The target is a PrcB C-terminal domain-containing protein from an unclassified Microbacterium.

Target sequence: MPFGEAYTFEDIGEAGGPAWKVTIDQPRDMSAEILAAAVEKYGDDESYLAPSRPEAGTTFVGYTGTLERLLDTPMAPGYDLELAVVGSDGNTYNAIAFGVGGPEENIVNIAEMYAPATARFSDVQVVPEGVTAGQVLVTMRNTGERIYFGTPPAS

Starting minibinder: SPRRWRELYVRFNDVMFELRVLLVKQPDNAAAKALMAELAAAFEDARPEPGSGRPGDRAKLDRLEALLDEAEARFLGR

Co-folded model of the target and the binder:
Amino acid sequence: MPFGEAYTFEDIGEAGGPAWKVTIDQPRDMSAEILAAAVEKYGDDESYLAPSRPEAGTTFVGYTGTLERLLDTPMAPGYDLELAVVGSDGNTYNAIAFGVGGPEENIVNIAEMYAPATARFSDVQVVPEGVTAGQVLVTMRNTGERIYFGTPPAS
Amino acid sequence: SPRRWRELYVRFNDVMFELRVLLVKQPDNAAAKALMAELAAAFEDARPEPGSGRPGDRAKLDRLEALLDEAEARFLGR
Repeated sequence: MPFGEAYTFEDIGEAGGPAWKVTIDQPRDMSAEILAAAVEKYGDDESYLAPSRPEAGTTFVGYTGTLERLLDTPMAPGYDLELAVVGSDGNTYNAIAFGVGGPEENIVNIAEMYAPATARFSDVQVVPEGVTAGQVLVTMRNTGERIYFGTPPAS
Repeated sequence: SPRRWRELYVRFNDVMFELRVLLVKQPDNAAAKALMAELAAAFEDARPEPGSGRPGDRAKLDRLEALLDEAEARFLGR
């Protein structure tokens, strides 16, 4: 799936059918903007600024996206959908950046949604310096369906 | 439960960030460092696999929750 284009995940069971419409925007190095946001929030409090900088040899890579709930049944999107970054090195990154937030809400913090609700989200991963995010993997937990957004890394 | 996993995920993320803030202030706090390592291990142990179904092992979720409670009480003033 190209970045910026929507994919519709279906659900199974009694209230099955089209459940989530998802877009993923182009990932980027968010290290500078995450630090800038921390400075805006905490000022010069180094105890908060230090954890908002990537550790030596790493960067914060992040992306934004959109969610639309297509079912009338309420569901928290972070419960149904799992996210991972596929780096240019071929590794998958789904670890938590431990409270480091992107420009939008973290998907796990989004409350229950029901049709026709929409939300924006962001996800941030810690990756080795020089690694870029070529793909984002979205998994629908109930079905196991896996959709890659973006272009596979060169082998 | 599925809702419990999400709630513990949110707590884990907050607690780990605040413990990192604490360790900037107290870099020699070995107890906080050790608890962070236990929390990280318990979180990965409790994490459900994609497509495998939902029920986190209750014992694993109970352990994660207990470690979060300990971190909040001992180090975060909660």

Every structure and outcome here comes from computer prediction, and nothing has been measured.

## Candidate 1

Q: In the starting binder, R6 hydrogen-bonds to the backbone of target V108 and I110, Y9 rests on I96 and V108, F17 lies against Y48, P51 and G99, and R54 grazes Y79. Would R6L/Y9F/F17W/R54P make the binder better?

A: Probably not; it looks unchanged. L6 trades the hydrogen bonds for packing on target Y79 and V108, F9 and W17 keep most of the old contacts, and P54 has no steady partner. Gains and losses may cancel, and the starting design stays.

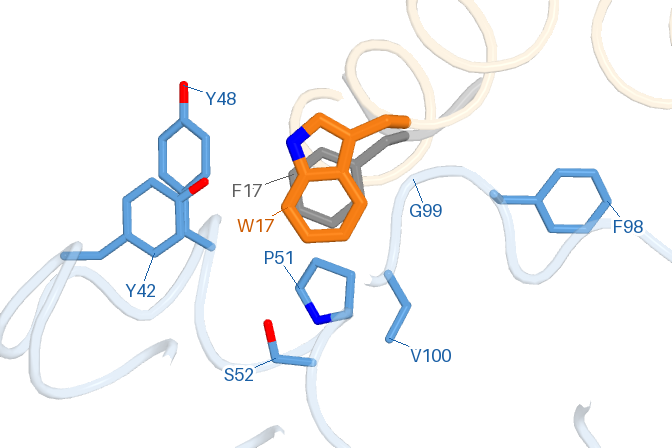
F17W near target Y48, P51 and V100, with the old side chain gray, the new one orange and target residues blue. Each close-up shows one of several predicted models, with close polar atoms joined by dashes; the discussion ignores those that don't recur across predictions.

## Candidate 2

Q: Besides R6, this candidate changes binder F43, which sits on target I96, and R47 and P50, which only skim N94 and the E82/T139 area, respectively. Is R6Q/F43L/R47E/P50V predicted to bind better or worse?

A: Better, and it becomes the best design so far. Q6 contacts target A76 and I110 and hydrogen-bonds to the N109 backbone. E47 forms a salt bridge with target R141, V50 settles on T139 and R141, and L43 just brushes F98. A firmer grip around R141 may help, but no single mutation can take the credit.

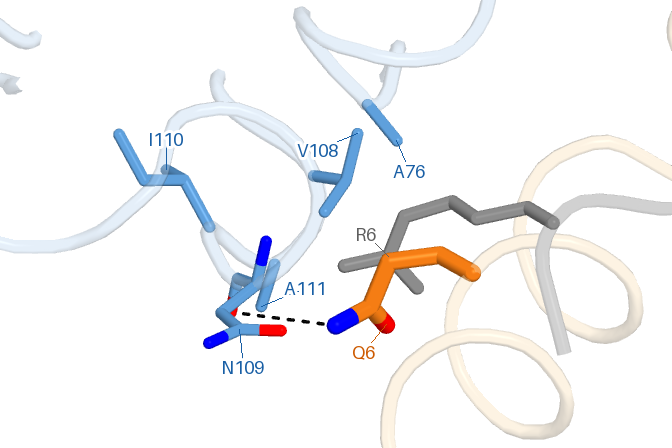
R6Q beside target A76, V108, N109 and I110.

## Candidate 3

Q: Binder Y9, in the first helix, now leans on target V108, while G56, in a loop, has no steady contact. In what direction, if any, would Y9R/G56L move predicted binding?

A: It stays put. R9 still touches target V108 and L56 reaches Y79, but other contacts fade, including the hydrogen bond from binder N13 to target N109, which may offset any gain. Neither mutation is kept.

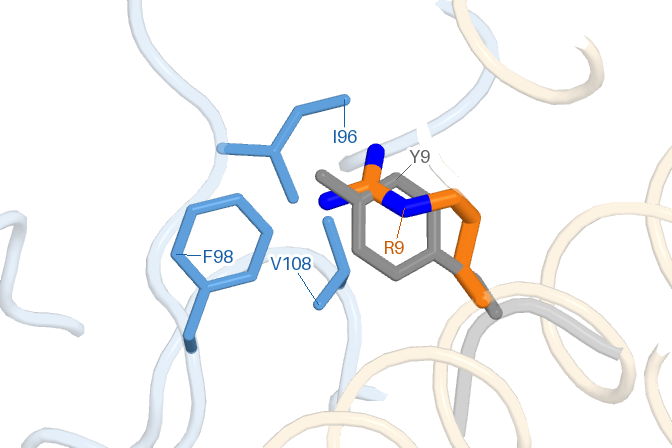
Y9R with target I96, F98 and V108.

## Candidate 4

Q: Is predicted binding lower or higher after G56L alone, at that same unengaged loop position?

A: Neither; it is essentially the same. Leucine again packs against target Y79, a natural partner for a hydrophobic side chain, but that contact is apparently not enough. The design keeps G56.

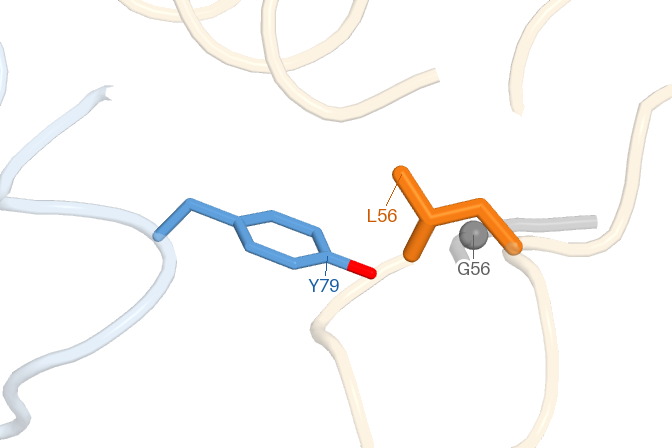
G56L next to target Y79.

## Candidate 5

Q: Binder A46, in the second helix, has no steady target contact either. What is the expected net effect of A46I/G56L?

A: A net gain in predicted binding, making this the best design so far. L56 meets target Y79 as before, while I46 finds no steady partner. Nearby, binder V50 now reaches Y79 too, and binder G51 forms a backbone hydrogen bond with target N142, although P48 loses its contacts. Since G56L alone changes little, I46 seems to make the difference, perhaps by repositioning the loop.

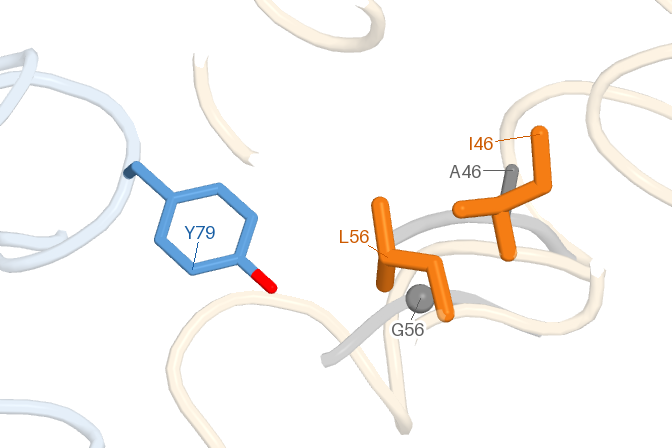
G56L and A46I, shown with target Y79.

## Candidate 6

Q: Binder R3 forms a salt bridge with target E112. If we swap in R3L, does the modelled binder hold on any differently?

A: Not really. L3 still lies against E112, without the charge pairing. The bridge seems dispensable, perhaps because water competes for such charges near the end of a helix. R3 stays.

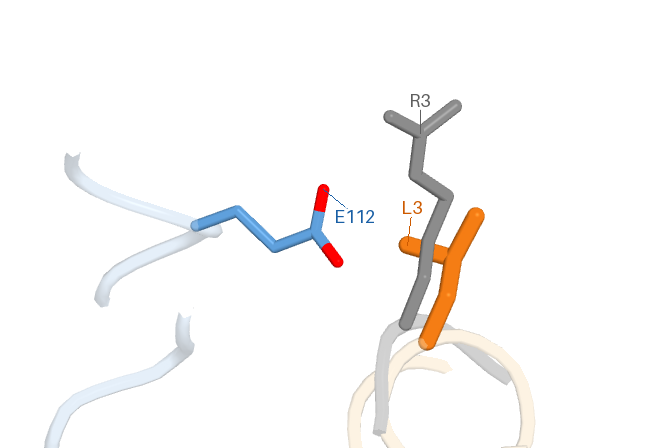
R3L beside target E112.

## Candidate 7

Q: Binder Q6 contacts target A76, N109 and I110, and F17 nestles among Y42, Y48, P51 and G99. V50 and L56 share target Y79, with V50 also on R141. Would Q6V/F17T/V50Y/L56Y be an improvement?

A: Probably not; it looks far worse and is dropped. The model cannot place the binder with confidence, so there are no new contacts to read. Losing the ring at 17 and the hydrogen-bonding side chain at 6, or crowding the loop with tyrosines, could each contribute.

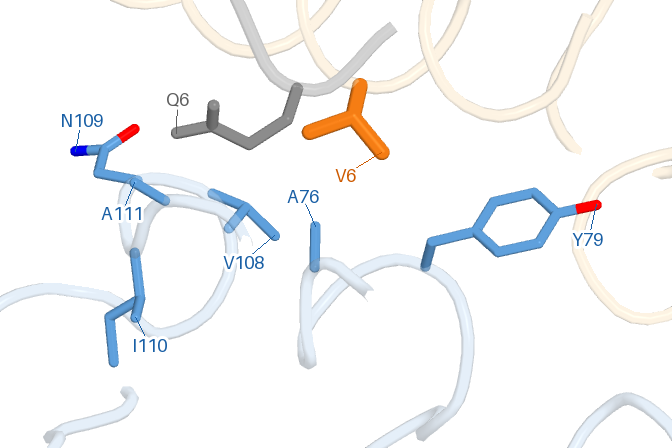
Q6V near target A76, V108, N109 and I110.

## Candidate 8

Q: Binder V21 sits against target S47 and Y48. Should we expect V21W to bind better or worse?

A: Far worse in the prediction, with no reliable binding arrangement. Tryptophan is probably too bulky for a spot where the binder's helix runs close to the target's. Valine stays.

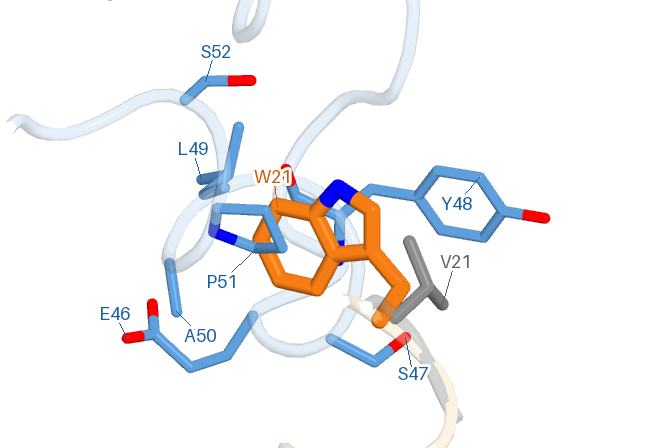
V21W laid onto the earlier design's pose, near target S47, Y48 and P51.

## Candidate 9

Q: Binder E47 pairs with target R141. Which way, if any, would E47R move predicted binding?

A: Neither way. R47 has no steady contact, while binder Y9 regains target I96 and N13 regains its hydrogen bond to N109. The salt bridge appears unnecessary, possibly because it also puts the glutamate near the target's negative E82. E47 is retained.

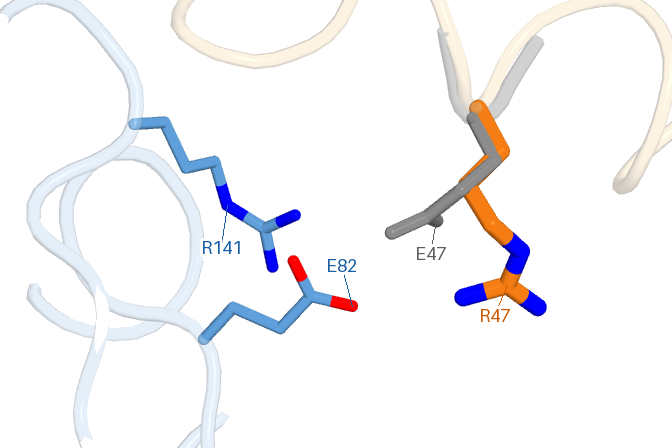
E47R with target E82 and R141.

## Candidate 10

Q: Is predicted binding lower or higher after V21P/E47R, which replaces both the valine on target S47 and Y48 and the glutamate paired with R141?

A: Much lower, with no dependable pose, and the pair is discarded. E47R alone is tolerated, which points to V21P. Proline lacks the backbone NH that a helix needs and likely distorts this binding surface.

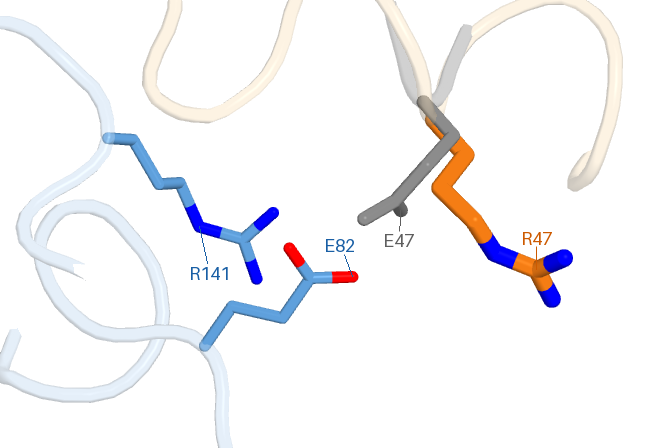
E47R near target E82 and R141, with the variant laid onto the earlier design's pose.

## Candidate 11

Q: Binder Y9 still rests on target V108. What net effect is predicted for Y9R, now that I46 and L56 are in place?

A: A net gain, and this becomes the best design so far. R9 keeps the V108 contact, which arginine's long hydrocarbon stem can supply, but the contacts do not explain the improvement. Candidate 3 differs from this one only in lacking I46, so the background seems to matter.

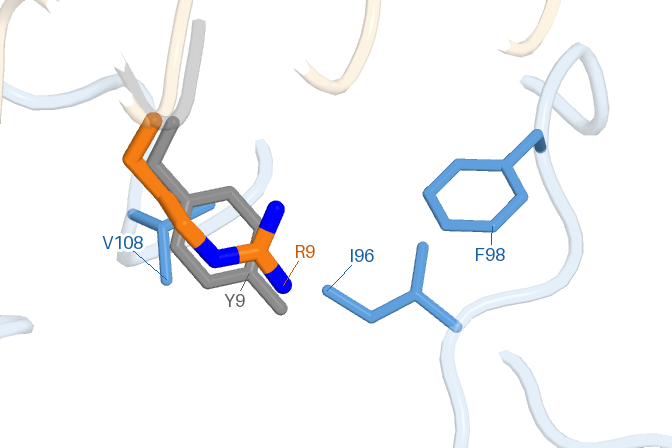
Y9R alongside target I96, F98 and V108.

## Candidate 12

Q: Binder A40, in the second helix, makes no steady contact. Does A40E change the predicted hold on the target?

A: No, it is about as before. E40 only grazes target F98, whose ring offers a carboxylate little, and the mutation is left behind.

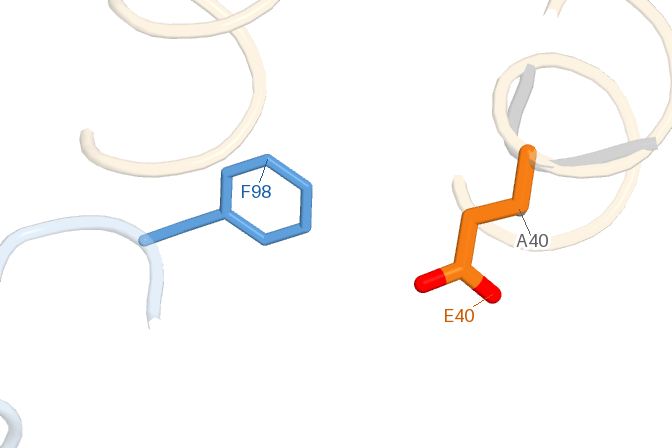
A40E near target F98.

## Candidate 13

Q: Binder E49 brushes target Y79, and L56 packs against it. Would E49R/L56I make the binder better?

A: Probably not; it looks far worse and is set aside. I56 keeps Y79 and R49 skims target R141, but binder V50 loses both its partners and G51 loses its bond to N142. The loop seems dislodged, whether by the new positive charge near R141 or by isoleucine's different shape.

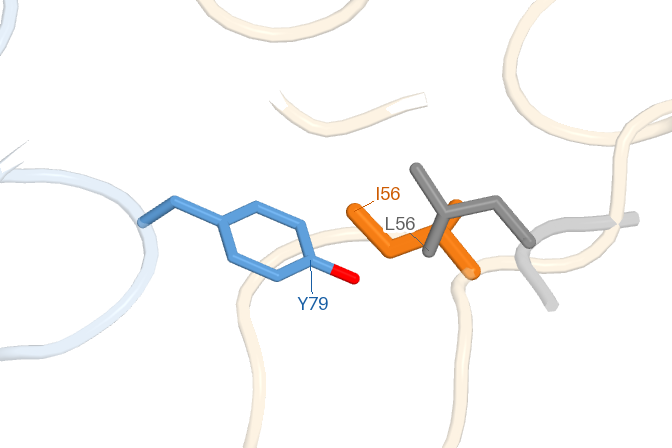
L56I against target Y79.

## Candidate 14

Q: Binder F12 lies on target F98, and K25 on S47. Does F12Y/K25Y bind better or worse in the model?

A: Neither, so both original residues stay. Y12 preserves the aromatic contact, and Y25 only just reaches S47. The ring probably does the work at 12, while 25 seems peripheral.

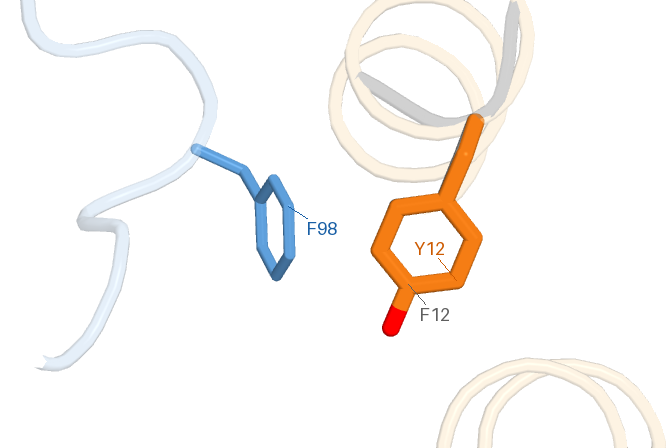
F12Y beside target F98.

## Candidate 15

Q: Binder W5 covers target G78 and Y79, N13 and M16 flank F98, N13 also hydrogen-bonds to N109, and R54 grazes Y79. Where would W5K/N13I/M16V/R54I take predicted binding?

A: Sharply downward, with no trustworthy pose, and it is dropped. The set removes an aromatic contact and a hydrogen bond and puts two beta-branched residues, which suit helices less well, into the main binding helix. Their effects cannot be separated.

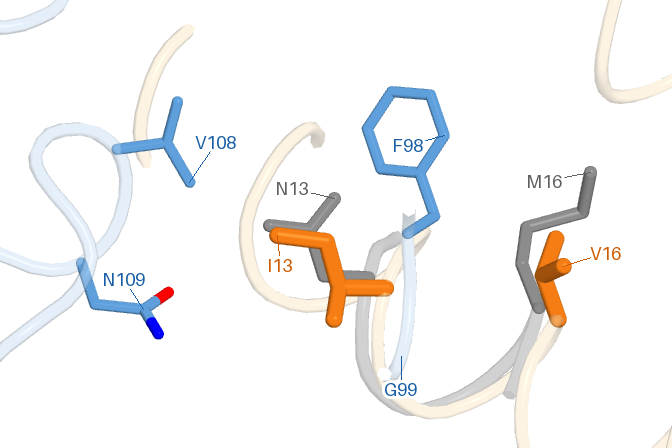
N13I and M16V with target F98, G99, V108 and N109.

## Candidate 16

Q: Binder S52, in the loop, has no steady partner. Is predicted binding lower or higher after S52T?

A: Essentially the same. T52 makes only glancing contact with target N142, so the extra methyl group probably buries little. Serine remains.

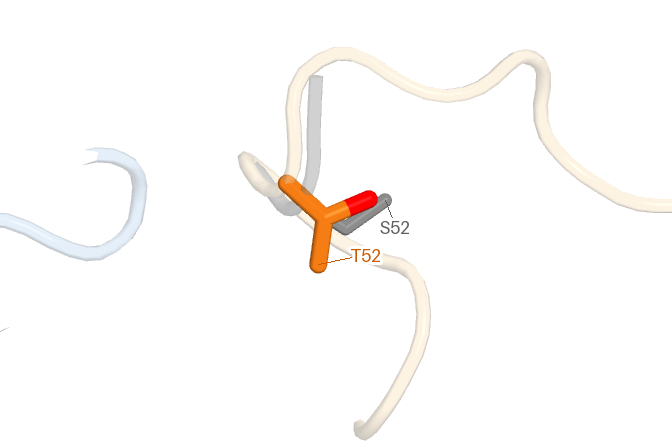
S52T, with no target residue close enough to draw.

## Candidate 17

Q: Binder Q6 touches target A76 and I110 and hydrogen-bonds to the backbone of V108 and N109, while L56 sits on Y79. What is the expected net effect of Q6H/L56V?

A: None to speak of, and neither is kept. H6 bonds to the backbone of target V108 and I110, and V56 still meets Y79. Other contacts shuffle, but both replacements seem able to do the old jobs.

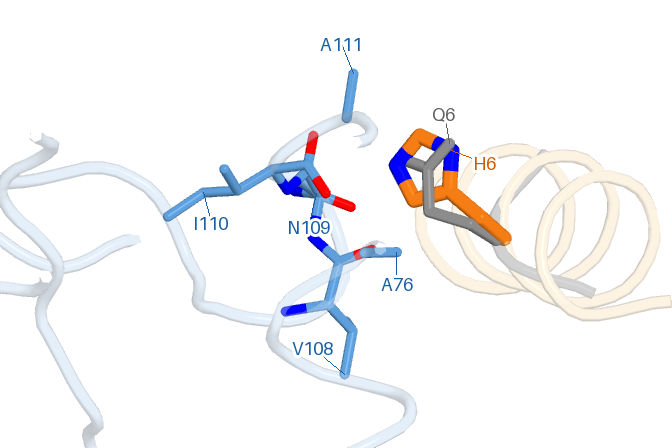
Q6H among target A76, V108, N109, I110 and A111.

## Candidate 18

Q: Binder V50 rests on target Y79 and R141. With V50E, does the modelled binder hold on any differently?

A: Yes, its predicted hold is far weaker. E50 gains a hydrogen bond to target T139 and a salt bridge with R146, but lands near the negative E82, and binder G51 loses its bond to N142. Repulsion and lost hydrophobic packing likely outweigh the new polar contacts. Valine stays.

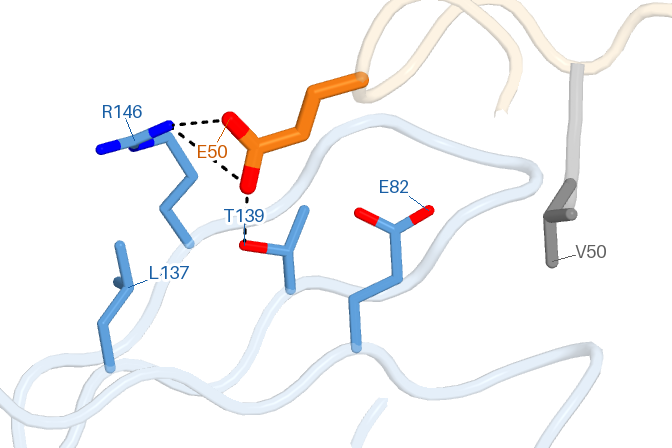
V50E near target E82, T139 and R146, with the old binder laid onto the new pose.

## What the predictions favor

The best design overall is candidate 11, carrying R6Q/Y9R/F43L/A46I/R47E/P50V/G56L. It is predicted to bind far better than the start, with a confidently modelled interface.

Final sequence: SPRRWQELRVRFNDVMFELRVLLVKQPDNAAAKALMAELAAALEDIEPEVGSGRPLDRAKLDRLEALLDEAEARFLGR

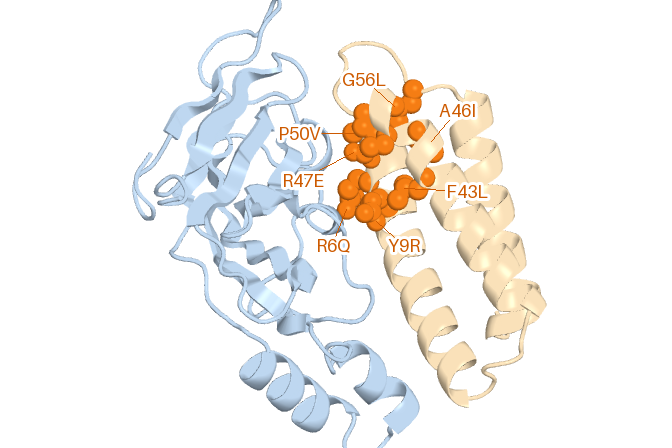
The final complex, with the target pale blue, the binder pale orange and side chains that differ from the start as orange spheres.

The binder's first helix carries most of the interface. The predictions favor a compact, helix-compatible residue at 21 against target S47 and Y48, and rings at 12 and 17 against target F98 and the Y48/P51 patch. Binder W5, N13 and M16 are worth preserving, though they are only tested together. At 6, glutamine or histidine can hydrogen-bond to the target backbone around V108 to I110, and at 9, arginine is favored once I46 and L56 are present.

The binder's loop supplies a second grip, with hydrophobic residues at 50 and 56 on target Y79 and the G51 backbone bonded to target N142, apparently supported by I46. The salt bridges from binder positions 3 and 47 each look optional, and 25, 40 and 52 tolerate the changes tried. The predictions argue against tryptophan or proline at 21, glutamate at 50, and combinations such as E49R/L56I that appear to pull the loop off the target.